A phenylalanine on one of the target's helices sat at the heart of this site, with side chains from all three CDRs of the starting nanobody gathered around it. The target was a DUF433 domain-containing protein from Rhodohalobacter, possibly just one domain of it. All structures and binding effects here were computed, and none were measured.

Target sequence: MAPGNNPIEKRKDVLGGTPVFKSTRVPVSTFFEYLELGHTINDFLNDFPTVSREQAIQVLEKFKDQLLQPQ

Starting nanobody: QVQLVESGGGLVQAGGSLRLSCAASGYTDSIIMMGWFRQAPGKEREGVAAMLVFVGLALYADSVKGRFTISRDKGKNTVYLQMDSLKPEDTATYYCAAFLLEDLVTNEFHWGQGTQVTVSS

In silico complex, binder last:
């Protein structure tokens, strides 16, 4: 993930502070549930159009970056 | 707070094999990635292997591809690291790590206490 461009936020007034895609009310956990059930990224984006493709891809790339960065 | 318990470390000759285990408890429904990092004396902690648990995707550092295999026991919230063709350069403390849904904002891993792997030449 590029520094300073976080696709995820927590706000107290949104679903009790559950992590959501930035500027949306869509939980990131819903995205992971779609993937676990075998749905595509396109299926998710069609159902939750306030989430951009860039945001969804950035969440996935976050894991690769965390593995490769020194801790 | 999630708790991670590693096992399986030890002393082994070069070319040998070890299998590490990491069992997670507490907050396990929030775990989105589990994996292994290692740290040799005087070096930074580096990623070794990780699994994106919802899709079963394994990621590896280039230095271990083809020699190490990460796997999981879905029913036990446990991940394993099979380490084959071990080299002296693999000597390190190996830490289990978990990345929870809430950590996506903070970018911080949860860590086990570590298990020593020593590969003699």
């Amino acid at each position: 993930m590029a520094p300073g461009n976080n696709p995820i936020e927590k706000r107290k007034d949104v679903l009790g502070g559950t992590p959501v895609f930035k500027s949306t009310r869509v939980p990131v956990s819903t995205f992971f549930e779609y993937l676990e059930l075998g749905h595509t990224i396109n299926d998710f984006l069609n159902d939750f159009p306030t989430v951009s493709r860039e945001q969804a891809i950035q969440v996935l790339e976050k894991f690769k970056d965390q593995l490769l960065q020194p801790q | 707070q999630v708790q991670l318990v590693e096992s399986g470390g030890g002393l082994v000759q070069a070319g040998g094999s070890l299998r590490l285990s990491c069992a997670a408890s507490g907050y396990t429904d929030s775990i989105i990635m589990m994996g292994w990092f290692r740290q040799a004396p005087g070096k930074e902690r580096e990623g070794v292997a990780a699994m994106l648990v919802f899709v079963g995707l394994a990621l590896y550092a280039d230095s271990v591809k083809g020699r190490f295999t990460i796997s999981r026991d879905k029913g036990k919230n446990t991940v394993y690291l099979q380490m084959d063709s071990l080299k002296p350069e693999d000597t390190a403390t190996y830490y289990c790590a978990a990345f929870l849904l809430e950590d996506l904002v903070t970018n911080e891993f949860h860590w086990g206490q570590g298990t020593q792997v020593t590969v003699s030449s």

Numbering runs sequentially along each chain, not by an antibody scheme, and mutations are always in the binder. That central phenylalanine was target F63. The starting nanobody served as the first lead.

The first design was N107→Y in CDR3, where the asparagine hydrogen-bonded to target K62 and rested against Q66. So here's the deal: it was predicted to bind worse. No reliable pose emerged, so one can only guess that the ring lacked room among the neighbours it had in this design.

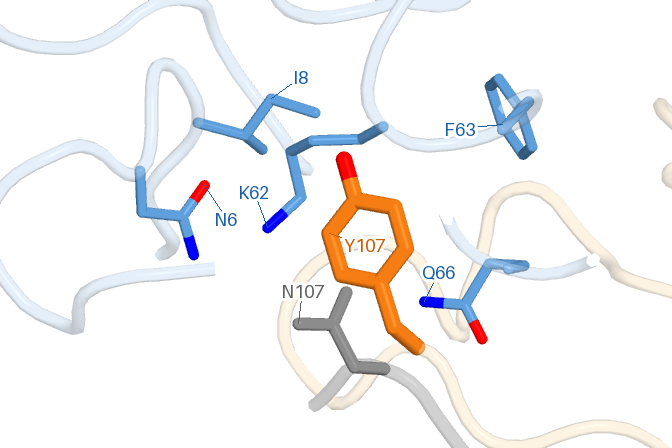
N107→Y near target K62, F63 and Q66, with the old side chain gray, the new one orange and target residues blue. Dashes in these pictures mark polar contacts in a single prediction; the text goes by what most predictions agree on, which may be fewer bonds.

L59→F changed a CDR2 leucine that only grazed target F63, K64 and L67. Judged against the current lead, its predicted hold was neither firmer nor looser. The ring settled against target K64 and framework F37 reached target L67, but binder L101 and L104 left target F32. Gains and losses may have cancelled, and the lead stayed.

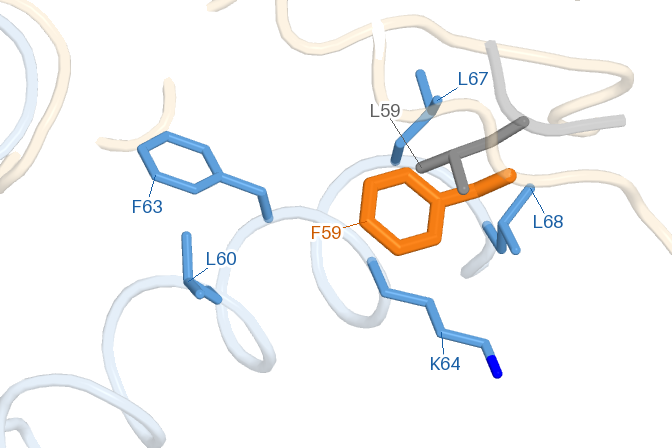
L59→F beside target F63, K64 and L67.

Next came F54→Y + V55→E in CDR2, where F54 lay against target F32 and E36, and V55 against target L35. This binder was predicted to bind more weakly, and its placement was uncertain. A carboxylate facing a leucine, close to target E36, seems unfavourable, though the added hydroxyl could also have mattered.

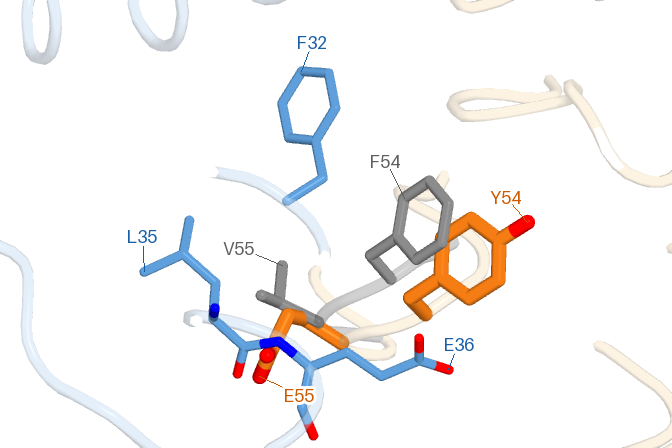
F54→Y + V55→E laid onto the earlier design's pose, with target F32, L35 and E36.

L52→F replaced a CDR2 leucine that leaned on target F63. If this mutation was made, binding was expected to be poorer. The model found no convincing pose. With several side chains already surrounding that target ring, the space may have suited leucine's particular shape.

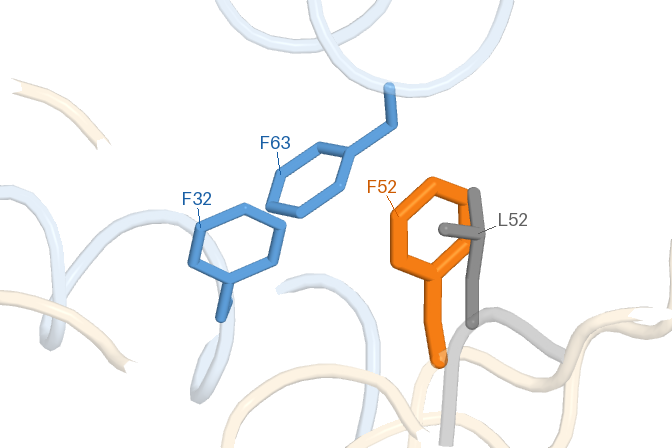
L52→F next to target F32 and F63.

Through L52→V + F54→L, both the leucine on target F63 and the ring on target F32 and E36 were made smaller. Predicted affinity fell, again without a dependable pose. Shorter side chains might have left gaps over the hydrophobic patch, but the two effects could not be separated.

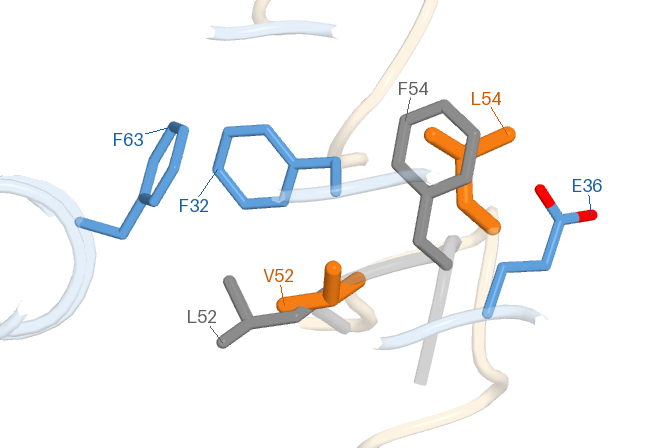
L52→V + F54→L with target F32, E36 and F63.

In CDR1, I32→L swapped isomers at a position touching target F32 and F63. Carrying it, the binder was predicted to attach far more firmly, and it became the current lead. Leucine kept both partners, while binder F37 gained target L67, F54 gained L60 and F99 gained Q66, although binder L104 left target F63. Moving the branch point away from the backbone probably let the whole face seat better.

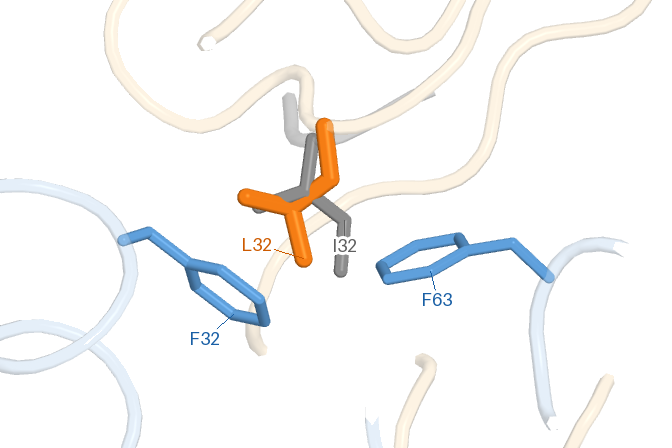
I32→L against target F32 and F63.

F109→L altered a CDR3 ring that lay on target Q66 and Q71. Here's how that one went: it was predicted to bind better and took over as lead, with I32→L retained. Leucine touched the same glutamines, and binder F37 now reached target Q66 too. The smaller side chain may have let the framework draw closer.

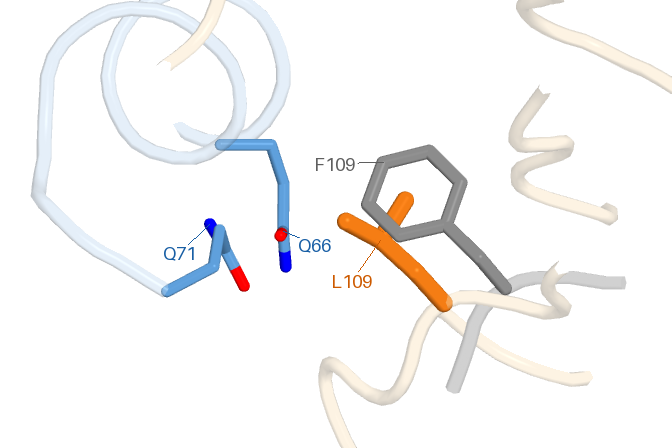
F109→L with target Q66 and Q71.

L32→W + L59→W replaced the leucine on target F32 and F63, along with one that now just brushed target L67. Relative to the current lead, the modelled hold was far looser, with no trustworthy pose. Since position 59 had tolerated a ring, crowding at position 32 was the likelier cause, though neither tryptophan was tested alone.

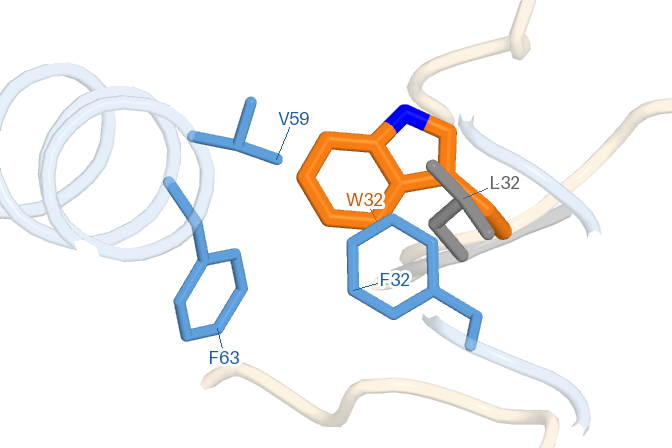
L32→W among target F32, V59 and F63.

L52→V + N107→K was evaluated next. Binder L52 contacted target F63, while N107 hydrogen-bonded to target K62 and, through its backbone, to Q66. Predicted binding was much weaker than the lead's, and no clear pose formed. Lysine could have been repelled by target K62, and valine could have fallen short of target F63.

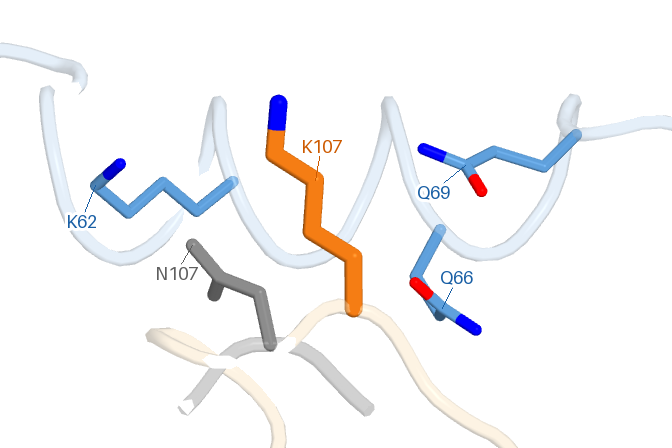
N107→K near target K62, Q66 and Q69.

L101→N put an amide in place of a CDR3 leucine nestled against target V28, S29 and F32. With that change, binding was likely to be poorer, according to the model. Asparagine only skimmed target P19, S29 and F32, while binder L104 stopped packing against target K62 and V105 lost a backbone hydrogen bond to target N6. In this lead, the leucine apparently helped steady the loop.

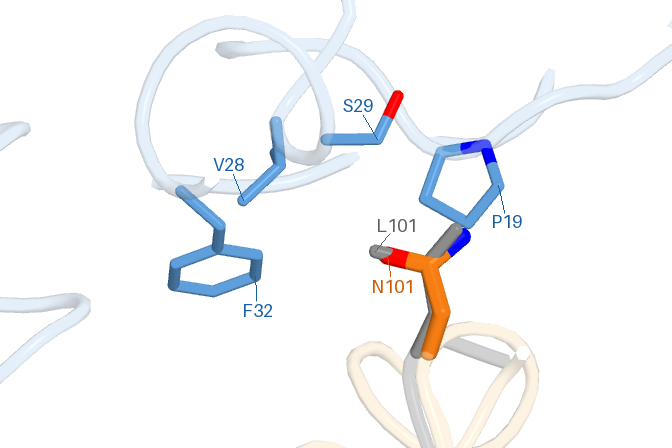
L101→N with target P19, V28, S29 and F32.

The binder was then modified through A50→K + L59→I in CDR2, where A50 sat against target L67 and L59 hardly reached it. Computed affinity fell sharply. Both new residues contacted target L67, the lysine also hydrogen-bonding to its backbone, and binder M33 and L52 joined them. However, framework F37 lost target Q66 and L67, and E44 lost target P70. The long lysine may have wedged the framework away, which the new contacts could not repay.

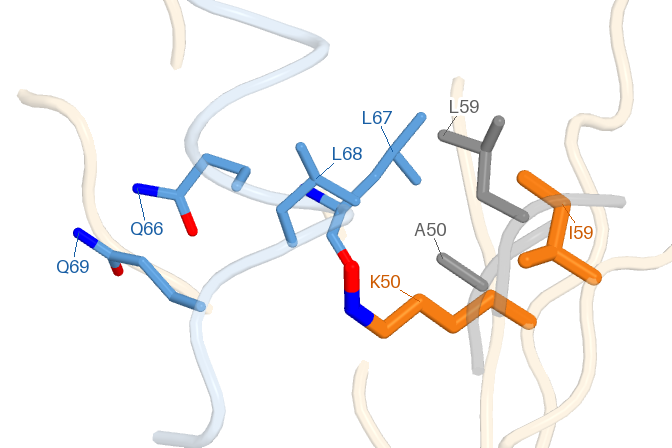
A50→K + L59→I beside target Q66, L67 and L68.

F99→Y + N107→Q changed the CDR3 ring on target F63 and Q66, plus the asparagine bonded to target K62 and Q66. Carrying both, the binder was expected to attach much less firmly. Tyrosine kept the ring's partners, but glutamine held only the backbone bond to target Q66. Binder L104 also let go of target K62, and L109 of target Q71. Enlarging both residues may have pushed CDR3 out of position.

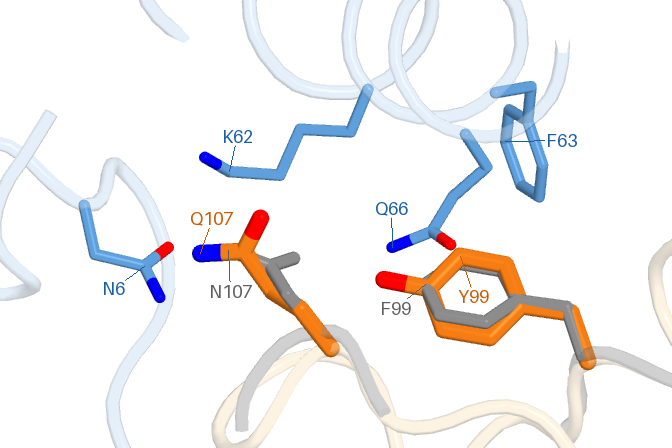
F99→Y + N107→Q with target K62, F63 and Q66.

F99→V + N107→Y revisited that same ring on target F63 and Q66 and that same hydrogen-bonding asparagine. The deal this time: it was predicted to bind better and became the current lead. V99 still touched target F63. Y107 packed against target I8, K62, F63 and Q66, hydrogen-bonded to the backbone of target V59 and kept the backbone bond to Q66. Binder E102 gained a backbone bond to target K10, while L101 left target V28 and L104 lost its bond to target K62.

N107→Y alone had been predicted to hurt, so shrinking position 99 plausibly made room for it. That remains an inference, because I32→L and F109→L had also arrived in between.

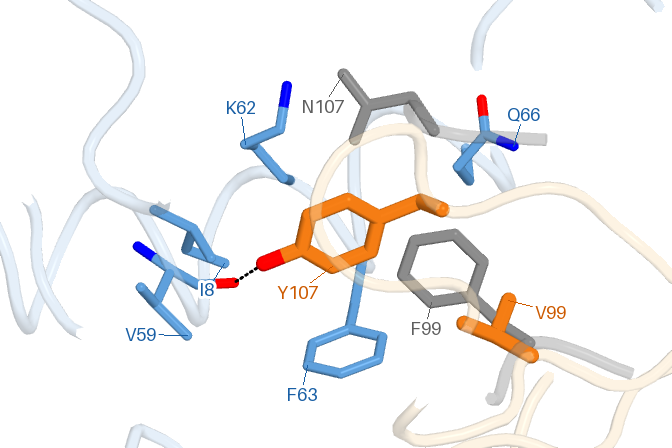
F99→V + N107→Y among target I8, V59, K62, F63 and Q66.

L101→N was tried on this background, where the leucine touched target S29 and F32. Judged against the current lead, the modelled grip was about equal, so the lead stood. Asparagine again just brushed target P19, S29 and F32, but nothing was lost elsewhere. Perhaps Y107 now steadied the loop, and the leucine, already off target V28, had less to give up.

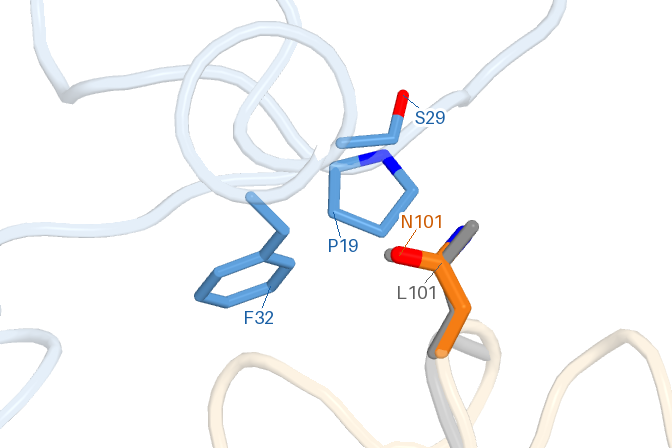
L101→N near target P19, S29 and F32.

F54→W enlarged a ring that by now spanned target F32, L35, L60 and F63. On evaluation, predicted binding was weaker than the lead's. Tryptophan retained only target F32 and F63, and framework K76 lost its salt bridge with target E36, though binder L104 regained target F63. The indole probably could not sit where the phenyl ring had.

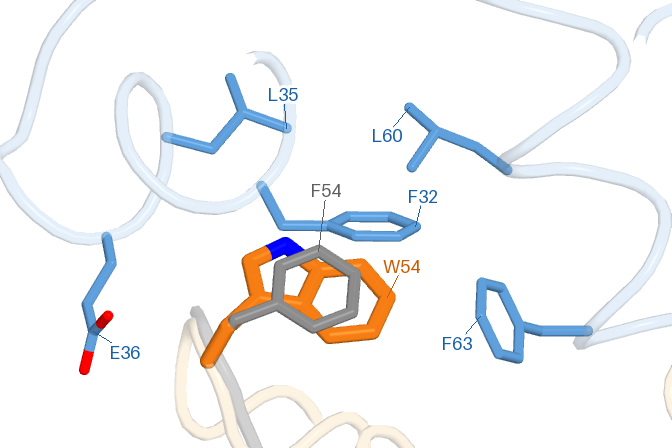
F54→W with target F32, L35, E36, L60 and F63.

L52→K + L109→A replaced the leucines on target F63 and Q71, respectively. With both mutations made, binding was expected to be far poorer, and no credible pose was found. Burying a charge against an aromatic ring would be costly, and alanine may have been too short to reach target Q71.

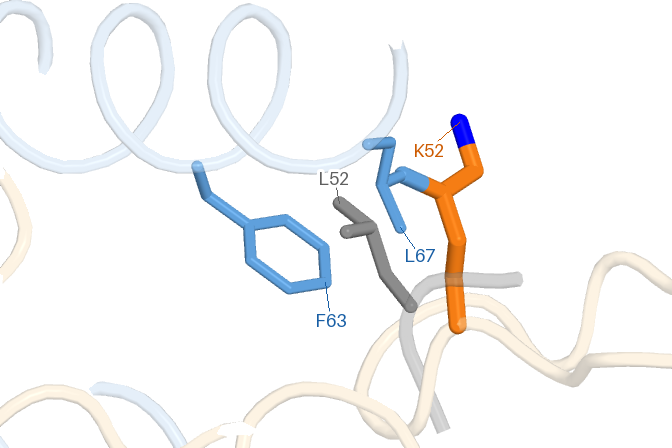
L52→K beside target F63 and L67.

V55→I lengthened the CDR2 valine resting on target L35. Predicted affinity held steady, and the lead was kept. Isoleucine touched the same leucine, and binder L104 picked up target F63. The extra carbon seemingly added little at this edge of the site.

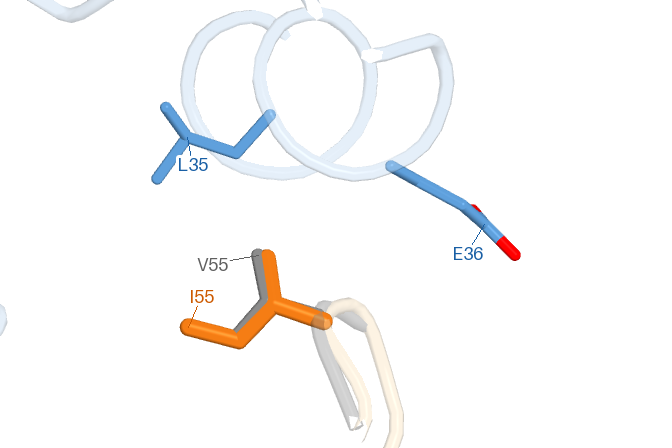
V55→I next to target L35 and E36.

The best design overall carried I32→L + F99→V + N107→Y + F109→L. It had a confidently modelled interface and was predicted to bind far better than the starting nanobody.

Final sequence: QVQLVESGGGLVQAGGSLRLSCAASGYTDSILMMGWFRQAPGKEREGVAAMLVFVGLALYADSVKGRFTISRDKGKNTVYLQMDSLKPEDTATYYCAAVLLEDLVTYELHWGQGTQVTVSS

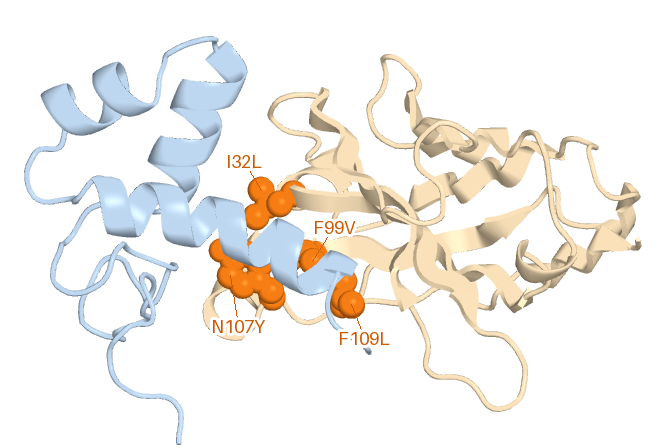
The final complex, with the target pale blue, the binder pale orange and side chains that differ from the start as orange spheres.

For this target, the predictions favoured closely fitted hydrophobic side chains around target F32 and F63: leucine at binder 32 and 52, and phenylalanine at 54, supported by M33 and L104. In CDR3 they favoured tyrosine at 107, reaching the target V59 backbone, when paired with a small valine at 99. Leucine was preferred to phenylalanine at 109, where it joined framework F37, R45 and W111 around target Q71. Binder 55 accepted valine or isoleucine, 59 accepted leucine or phenylalanine, and 101 tolerated asparagine only in the final background.

The predictions argued against replacing L52, putting tryptophan at 54, or enlarging 107 while 99 stayed aromatic. Tryptophan at 32 and new charges at 50, 52, 55 or 107 also looked worth avoiding, though each was tested only alongside another mutation.